Minibinder variants against a Lachnospiraceae acylphosphatase

The target is an acylphosphatase from Lachnospiraceae, with the sequence: MQRRQLIFSGRVQGVGFRFTAGNIASDLGLTGWVKNNLDGTVTMEVQGDSLKIYQLIKELKNDGYIEIEHIESCSKDIVDNESKFRTIY

The starting design is a 93-residue minibinder: DEEEKEEAAKEATQLTLEAMKDLFGVSDKTAKKVLKKGLKVGRKAIKKGDSKKKAKRKIRRELKRLYEEGIVEESFIDDLIIDLIFAVAELMQ

The predicted pose of the binder on its target:
Amino acid sequence: MQRRQLIFSGRVQGVGFRFTAGNIASDLGLTGWVKNNLDGTVTMEVQGDSLKIYQLIKELKNDGYIEIEHIESCSKDIVDNESKFRTIY
Amino acid sequence: DEEEKEEAAKEATQLTLEAMKDLFGVSDKTAKKVLKKGLKVGRKAIKKGDSKKKAKRKIRRELKRLYEEGIVEESFIDDLIIDLIFAVAELMQ
């Protein structure tokens, strides 16, 4: 169990990123949130099994409309009692 | 069950190598070398009956050695990498 902050750059807004991420995260049992940033990037905090965290990233990379050019990744402290993956608007 | 576990180990191995390259920028050759060395330590620790926490501590120590040898950057000593190596080691048991 770990938590990561991920910042995605590329063709990542206006392409269903947050909806797709939410579906994959829920299917994988991951919790956290995803948000569009004003600078055109997308920030995600995701918590769960470490293999599943990278599986989420891989599935996002393989989506037909999303084009990820760069990912910044760092560890974050676990958030207790987090049960959902939510979109921040 | 045995075939499912073997397939899970292969999938976990591939995901671990990809994460090393994608998120930490190491070459394929470096990723394979680090995984091999980390697995050797992790599998030995599991075989000895070490706790998950103790086995991961031993894997972290191996990553520090690889950093000191100039094989990886210090940023590679990361909980994600350690967790992934341990997950592969556990599936291979």

All structures and binding outcomes here are predictions from a modeled interface, not measurements.

The first variant changes binder glutamate 90 to alanine and, per the model, probably leaves recognition of the target intact. Neither side chain keeps up a contact with the target from this spot in helix 4, so the charge seems dispensable. The starting design remains the incumbent, the best design so far and the basis for the next variant.

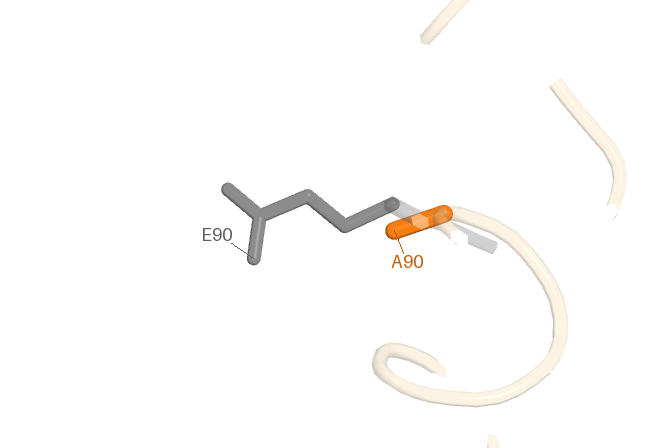
Glutamate 90 to alanine, with the old side chain gray and the new one orange; target residues, blue in close-ups, are too distant to appear here. Dashes in these pictures mark polar contacts in a single prediction; a bond that most other predictions lack is treated as absent in the text.

The binding prediction for aspartate 28 to glutamate with leucine 80 to phenylalanine is a large gain. Position 28, in helix 2, has no lasting target contact in either form. In helix 4, Leu80 rests against target Gln2, Arg4 and Ser50; Phe80 keeps these and also reaches target Ile53, while binder Leu23 picks up target Ser73. The larger ring probably fills the site better, although it is not tested alone. Both replacements carry forward.

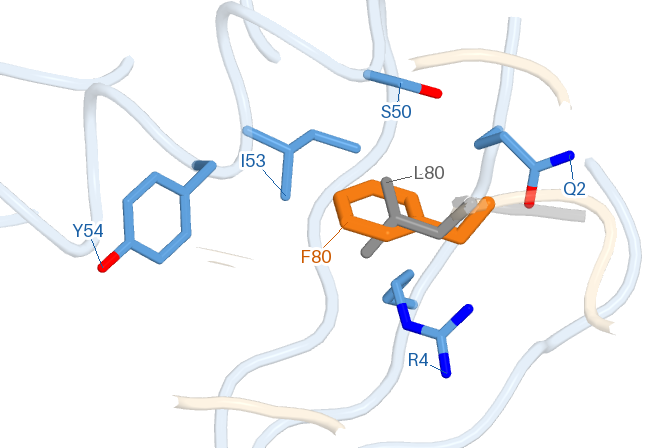
Leucine 80 to phenylalanine, with target Gln2, Arg4, Ser50, Ile53 and Tyr54.

A variant combining phenylalanine 24 to tyrosine, leucine 84 to glycine and phenylalanine 86 to tyrosine looks, in the model, like a better binder than the incumbent. Position 24 in helix 1 only grazes target Arg4 either way, and position 86 in helix 4 stays unengaged. Nearby, Leu84 lies against target Ser50 and Leu51, whereas Gly84 just brushes Leu51 and Tyr54.

Contacts also shift elsewhere. Binder Leu15 trades target Leu51 for Gln55, binder Asp22 settles against target Lys61, and binder Phe80 gains a backbone hydrogen bond with target Tyr54. Binder Glu18 loses target Tyr54 and its salt bridge to target Lys58. Removing the leucine side chain may let the helices reseat, but no replacement can be credited individually. All three enter the incumbent.

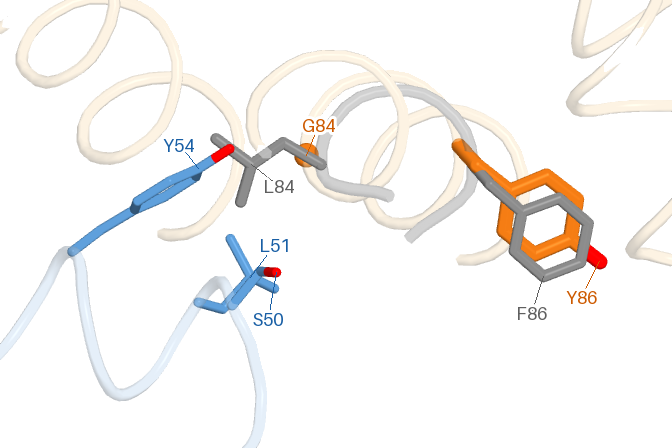
Leucine 84 to glycine and phenylalanine 86 to tyrosine, with target Ser50, Leu51 and Tyr54.

After leucine 23 to proline and aspartate 79 to asparagine, the modeled interface is plausibly far less stable. Leu23 in helix 1 nestles against target Ile57, Ile71 and Ser73, while Asp79 in helix 4 only skims target Gln2. The variant cannot be placed reliably on the target. Proline, which disrupts helices and offers less nonpolar bulk, is the likelier cause. Neither replacement is kept.

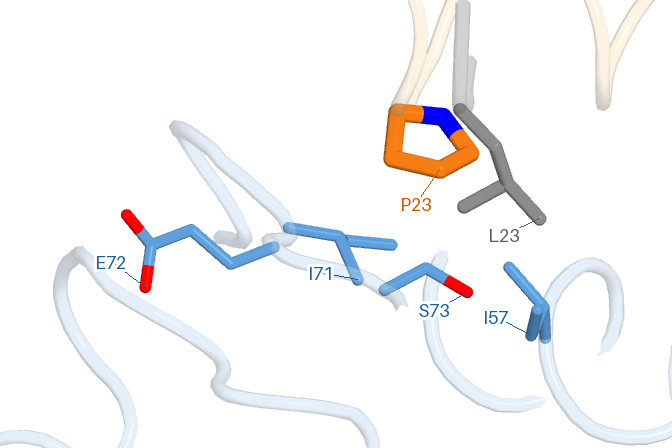
Leucine 23 to proline, with target Ile57, Ile71, Glu72 and Ser73.

The predicted effect of aspartate 83 to asparagine with alanine 87 to isoleucine is to reduce binding sharply. In the incumbent's helix 4, Asp83 hydrogen-bonds to target Gln2 and Ser50, and Ala87 sits against target Leu51. No dependable arrangement emerges for the variant. An amide could upset the hydrogen bonds, or isoleucine could crowd the target leucine. The incumbent stands.

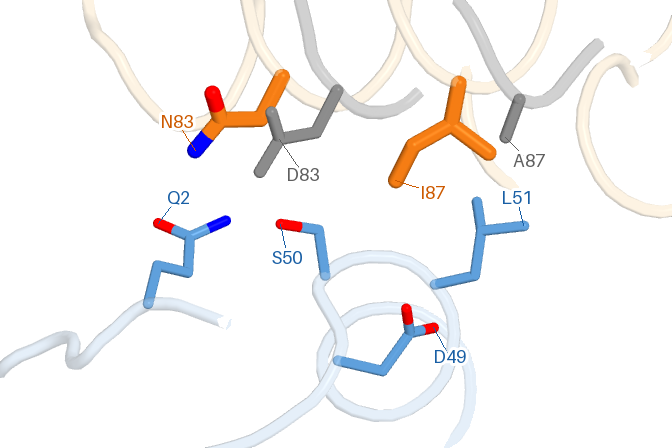
Aspartate 83 to asparagine and alanine 87 to isoleucine, with target Gln2, Asp49, Ser50 and Leu51.

Per the model, changing glutamate 11 to methionine, alanine 19 to arginine and aspartate 83 to asparagine probably impairs recognition severely. In helix 1, Glu11 hardly meets target Gln55, but Ala19 lies against target Tyr54, where a long, charged arginine may not fit. The hydrogen bonds of binder Asp83 are again at risk. The variant's placement is too uncertain to separate these explanations, and it is dropped.

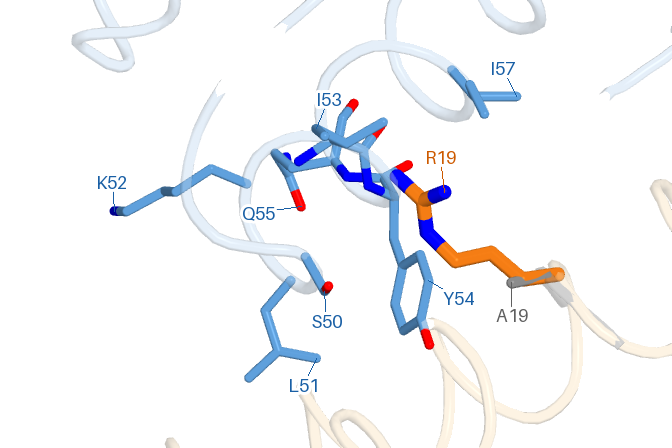
Alanine 19 to arginine, overlaid on the earlier design's pose, with target Ser50 through Gln55 and Ile57.

For leucine 23 to tryptophan alone, the computed binding call is a large loss. The model finds no convincing way to seat this variant. The patch formed by target Ile57, Ile71 and Ser73 apparently has room for leucine but not a bulky indole, suggesting that shape matters as well as hydrophobicity. Leu23 stays.

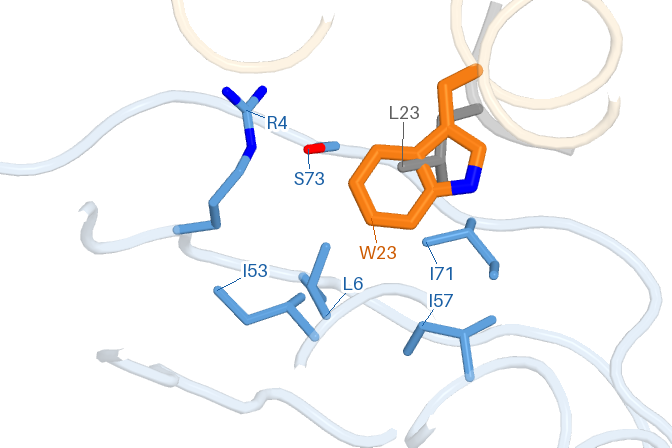
Leucine 23 to tryptophan, with target Arg4, Leu6, Ile53, Ile57, Ile71 and Ser73.

The isoleucine 81 to leucine variant looks like a better predicted binder than the incumbent. Both side chains make only glancing contact with target Tyr54, so the contacts do not explain the gain. Leucine generally suits helices better and might steady helix 4. The replacement carries forward.

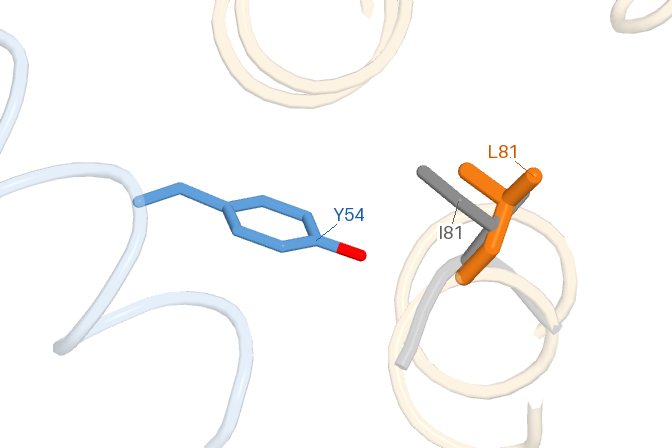
Isoleucine 81 to leucine, with target Tyr54.

The modeled interface after glutamate 18 to aspartate is plausibly as stable as before. In the incumbent, Glu18 in helix 1 forms a salt bridge with target Lys61, which the shorter aspartate does not maintain. The loss may be cheap because binder Asp22 pairs with the same lysine. The incumbent is unchanged.

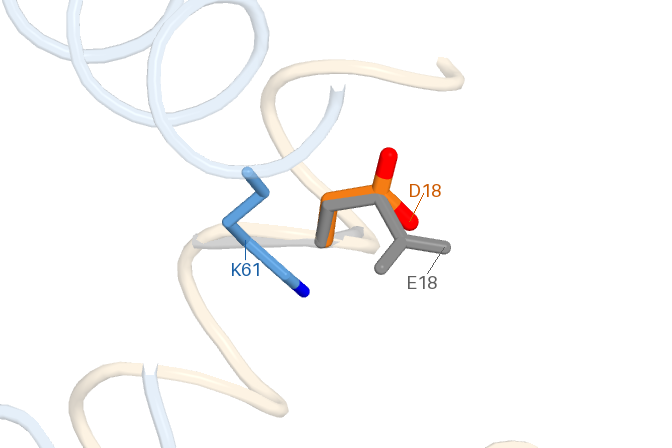
Glutamate 18 to aspartate, with target Lys61.

Changing glutamine 14 to aspartate, threonine 16 to valine and arginine 57 to alanine is expected to do essentially nothing to binding. Binder positions 14 in helix 1 and 57 in helix 3 have no persistent target partner before or after. Thr16 in helix 1 grazes target Leu51 and Tyr54, and Val16 presses more fully against that tyrosine without evident benefit. None is adopted.

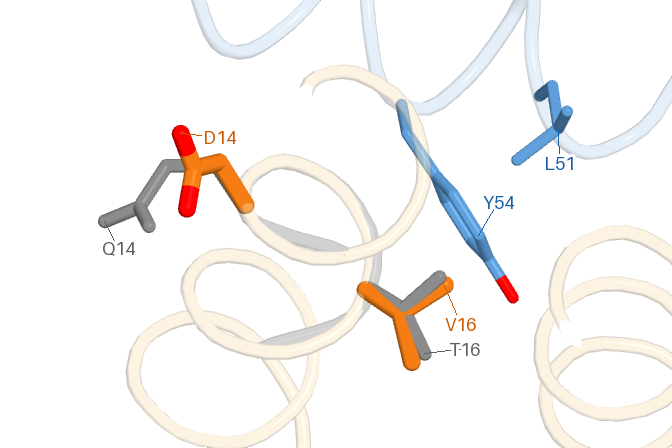
Threonine 16 to valine and glutamine 14 to aspartate, with target Leu51 and Tyr54.

According to the model, glutamate 18 to aspartate with aspartate 22 to serine probably impairs recognition. Both helix 1 positions lose their salt bridges to target Lys61, and Ser22 only brushes that lysine and target Ile71. Since Asp18 alone is tolerated, either Asp22 matters in itself or the lysine needs at least one acidic partner. The incumbent stays.

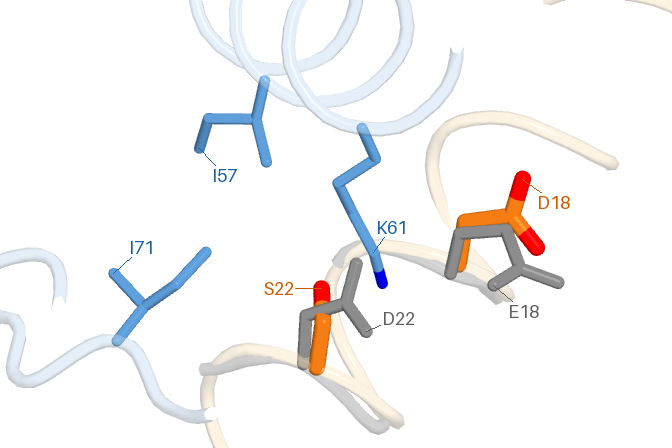
Aspartate 22 to serine and glutamate 18 to aspartate, with target Ile57, Lys61 and Ile71.

The binding prediction for phenylalanine 80 to tyrosine is a large loss. Phe80 fits among target Gln2, Arg4, Ser50, Ile53 and Tyr54, whereas the tyrosine variant has no trustworthy placement. The only addition is a hydroxyl, which may clash or become buried without a hydrogen-bond partner. Phe80 is retained.

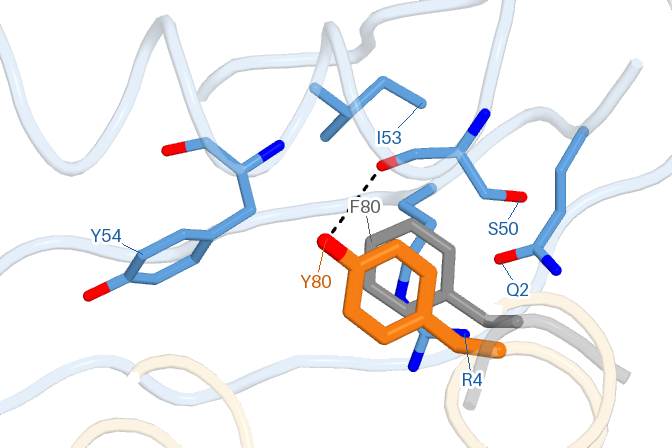
Phenylalanine 80 to tyrosine, with target Gln2, Arg4, Ser50, Ile53 and Tyr54.

As modeled, the glutamate 11 to threonine variant looks like neither a better nor a worse binder than the incumbent. Neither residue engages the target consistently from this part of helix 1, which fits the neutral result. The replacement is not kept.

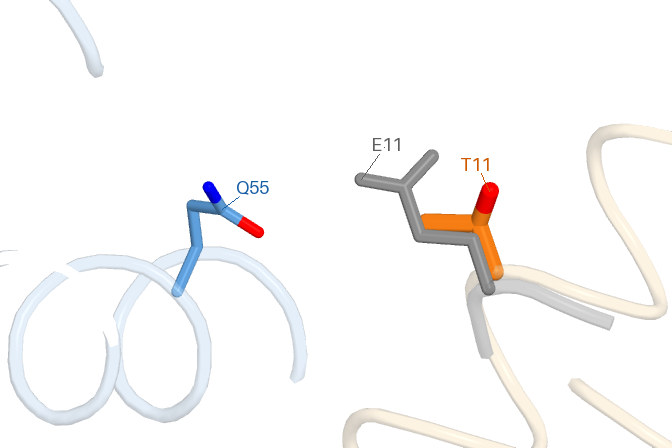
Glutamate 11 to threonine, with target Gln55.

With glutamate 18 to aspartate, aspartate 79 to threonine and aspartate 83 to phenylalanine, the computed interface is plausibly much less stable. Asp18 again lets go of target Lys61, and position 79 still just skims target Gln2. Phe83 leans on that glutamine but cannot make the aspartate's hydrogen bonds to target Gln2 and Ser50, which is probably the main cost. Binder Phe80 gains backbone hydrogen bonds with those same residues, and binder Thr16 settles against target Tyr54, but these do not compensate. The variant is set aside.

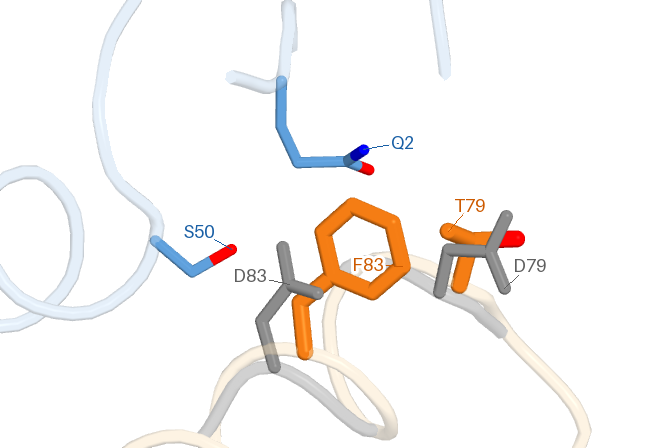
Aspartate 83 to phenylalanine and aspartate 79 to threonine, with target Gln2 and Ser50.

Relative to the incumbent, valine 88 to threonine does essentially nothing to predicted binding. Val88 in helix 4 has no regular target contact, and Thr88 only just reaches target Leu51. Binder Thr16 gains contact with target Tyr54, and binder Asp83 shifts its packing from target Ser50 to Gln2. These adjustments seem to matter little, and Val88 stays.

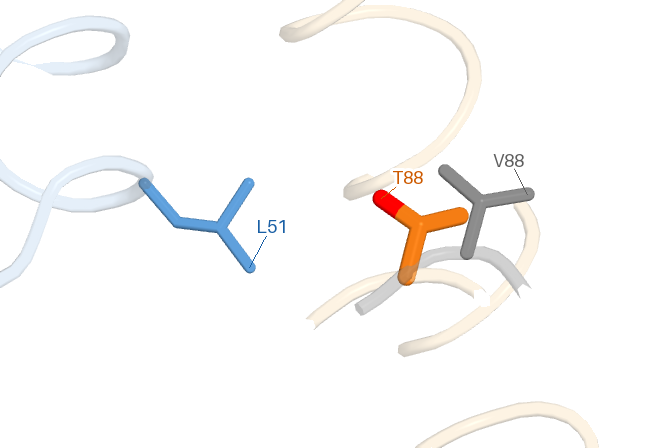
Valine 88 to threonine, with target Leu51.

Per the model, glutamate 18 to aspartate with tyrosine 67 to alanine probably leaves recognition intact. Position 18 again gives up its salt bridge to target Lys61 while binder Asp22 remains in place. Position 67 in helix 3 holds no target contact with or without its ring. The incumbent is unchanged.

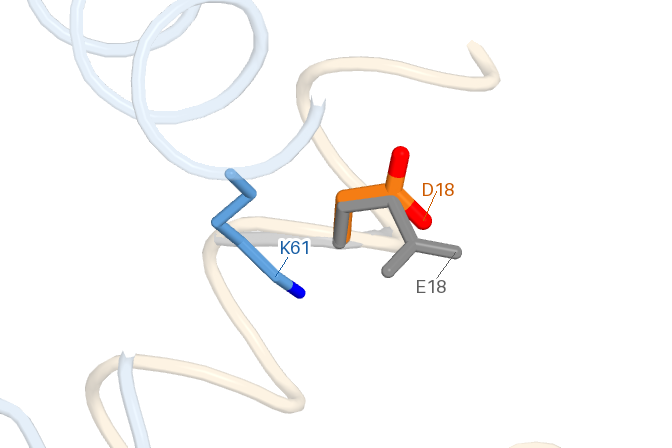
Glutamate 18 to aspartate, beside target Lys61.

The computed binding call for threonine 16 to valine alone is no change. Swapping a hydroxyl for a methyl turns light contact with target Leu51 and Tyr54 into packing against the tyrosine. A closer contact evidently need not improve the prediction, and Thr16 stays.

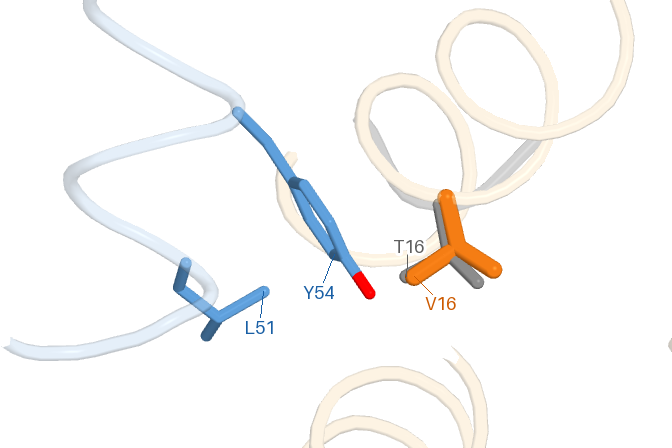
Threonine 16 to valine, with target Leu51 and Tyr54.

The variant pairing threonine 16 to valine with leucine 81 to methionine looks like a worse predicted binder than the incumbent. Val16 again lies against target Tyr54 and is neutral by itself, which points to Met81. Methionine, like leucine and isoleucine here, scarcely meets that tyrosine, so the contacts offer no explanation. Leucine may simply fit best within the binder. Neither replacement is kept.

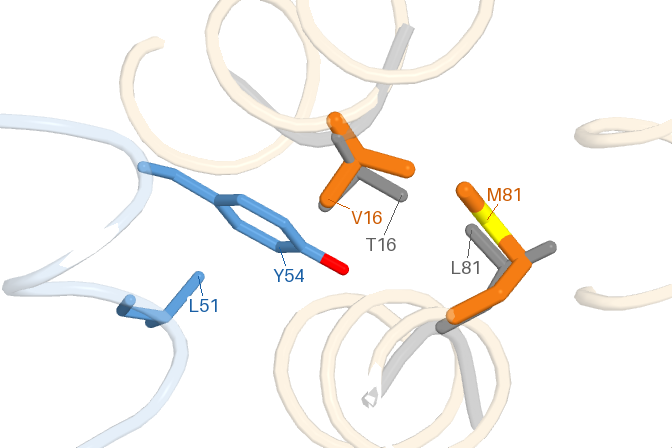
Threonine 16 to valine and leucine 81 to methionine, with target Leu51 and Tyr54.

After leucine 15 to tryptophan and phenylalanine 80 to glutamate, the modeled interface is plausibly far less stable. Leu15 in helix 1 lies along target Tyr54, Gln55 and Lys58, where tryptophan may be too large. Glutamate puts a charge where the Phe80 ring meets target Ile53 and Tyr54, and nearby target Arg4 apparently cannot rescue the variant. No reliable complex emerges, and either replacement could be responsible. The incumbent stands.

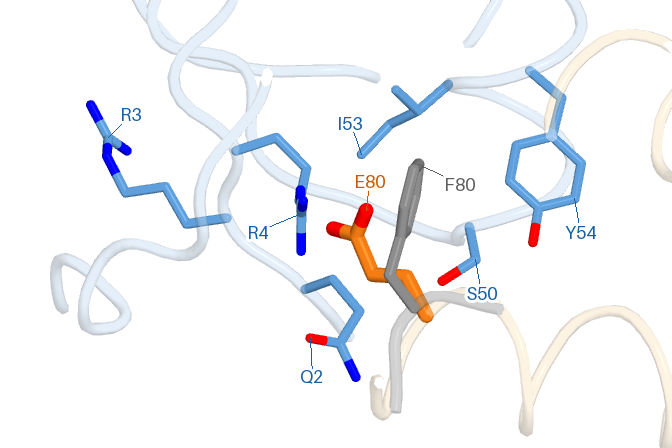
Phenylalanine 80 to glutamate, overlaid on the earlier design's pose, with target Gln2, Arg3, Arg4, Ser50, Ile53 and Tyr54.

The best design overall carries Tyr24, Glu28, Phe80, Leu81, Gly84 and Tyr86. It has a confidently modeled interface and is predicted to bind far better than the start. Its sequence is: DEEEKEEAAKEATQLTLEAMKDLYGVSEKTAKKVLKKGLKVGRKAIKKGDSKKKAKRKIRRELKRLYEEGIVEESFIDDFLIDGIYAVAELMQ

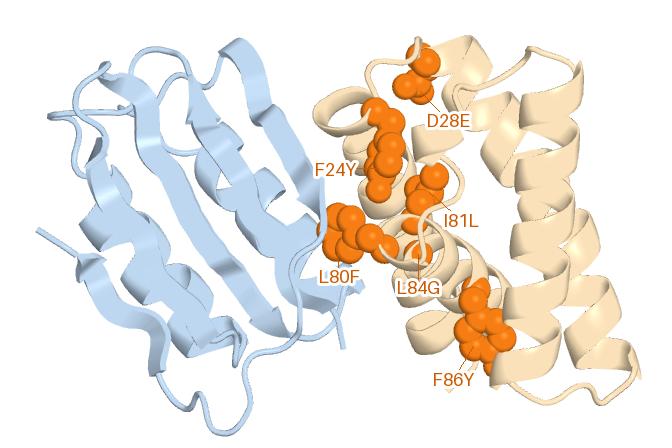
The final complex, with the target pale blue, the binder pale orange and side chains that differ from the start shown as orange spheres.

Against this target, the predictions favor closely fitted nonpolar side chains on binder helices 1 and 4, flanked by acidic ones. In helix 4, they favor phenylalanine at 80, among target Gln2, Arg4, Ser50, Ile53 and Tyr54, and aspartate at 83 for hydrogen bonds to target Gln2 and Ser50. Leucine is preferred at 81 despite little contact, while glycine at 84 is supported only as part of a combination.

In helix 1, they favor leucine at 23 against target Ile57, Ile71 and Ser73, and an acidic partner for target Lys61, for which binder Asp22 appears sufficient. The final model also places binder Ala12 and Ala87 against target Leu51, binder Leu15 and Ala19 against target Tyr54, and binder Asp78 in a salt bridge with target Arg4, though none of these is varied alone.

The clearest things to avoid are tryptophan at 23 and tyrosine at 80. Combined replacements also argue against proline at 23, glutamate at 80, methionine at 81, giving up Asp83, removing both salt bridges to target Lys61, and adding bulk at 15, 19 or 87.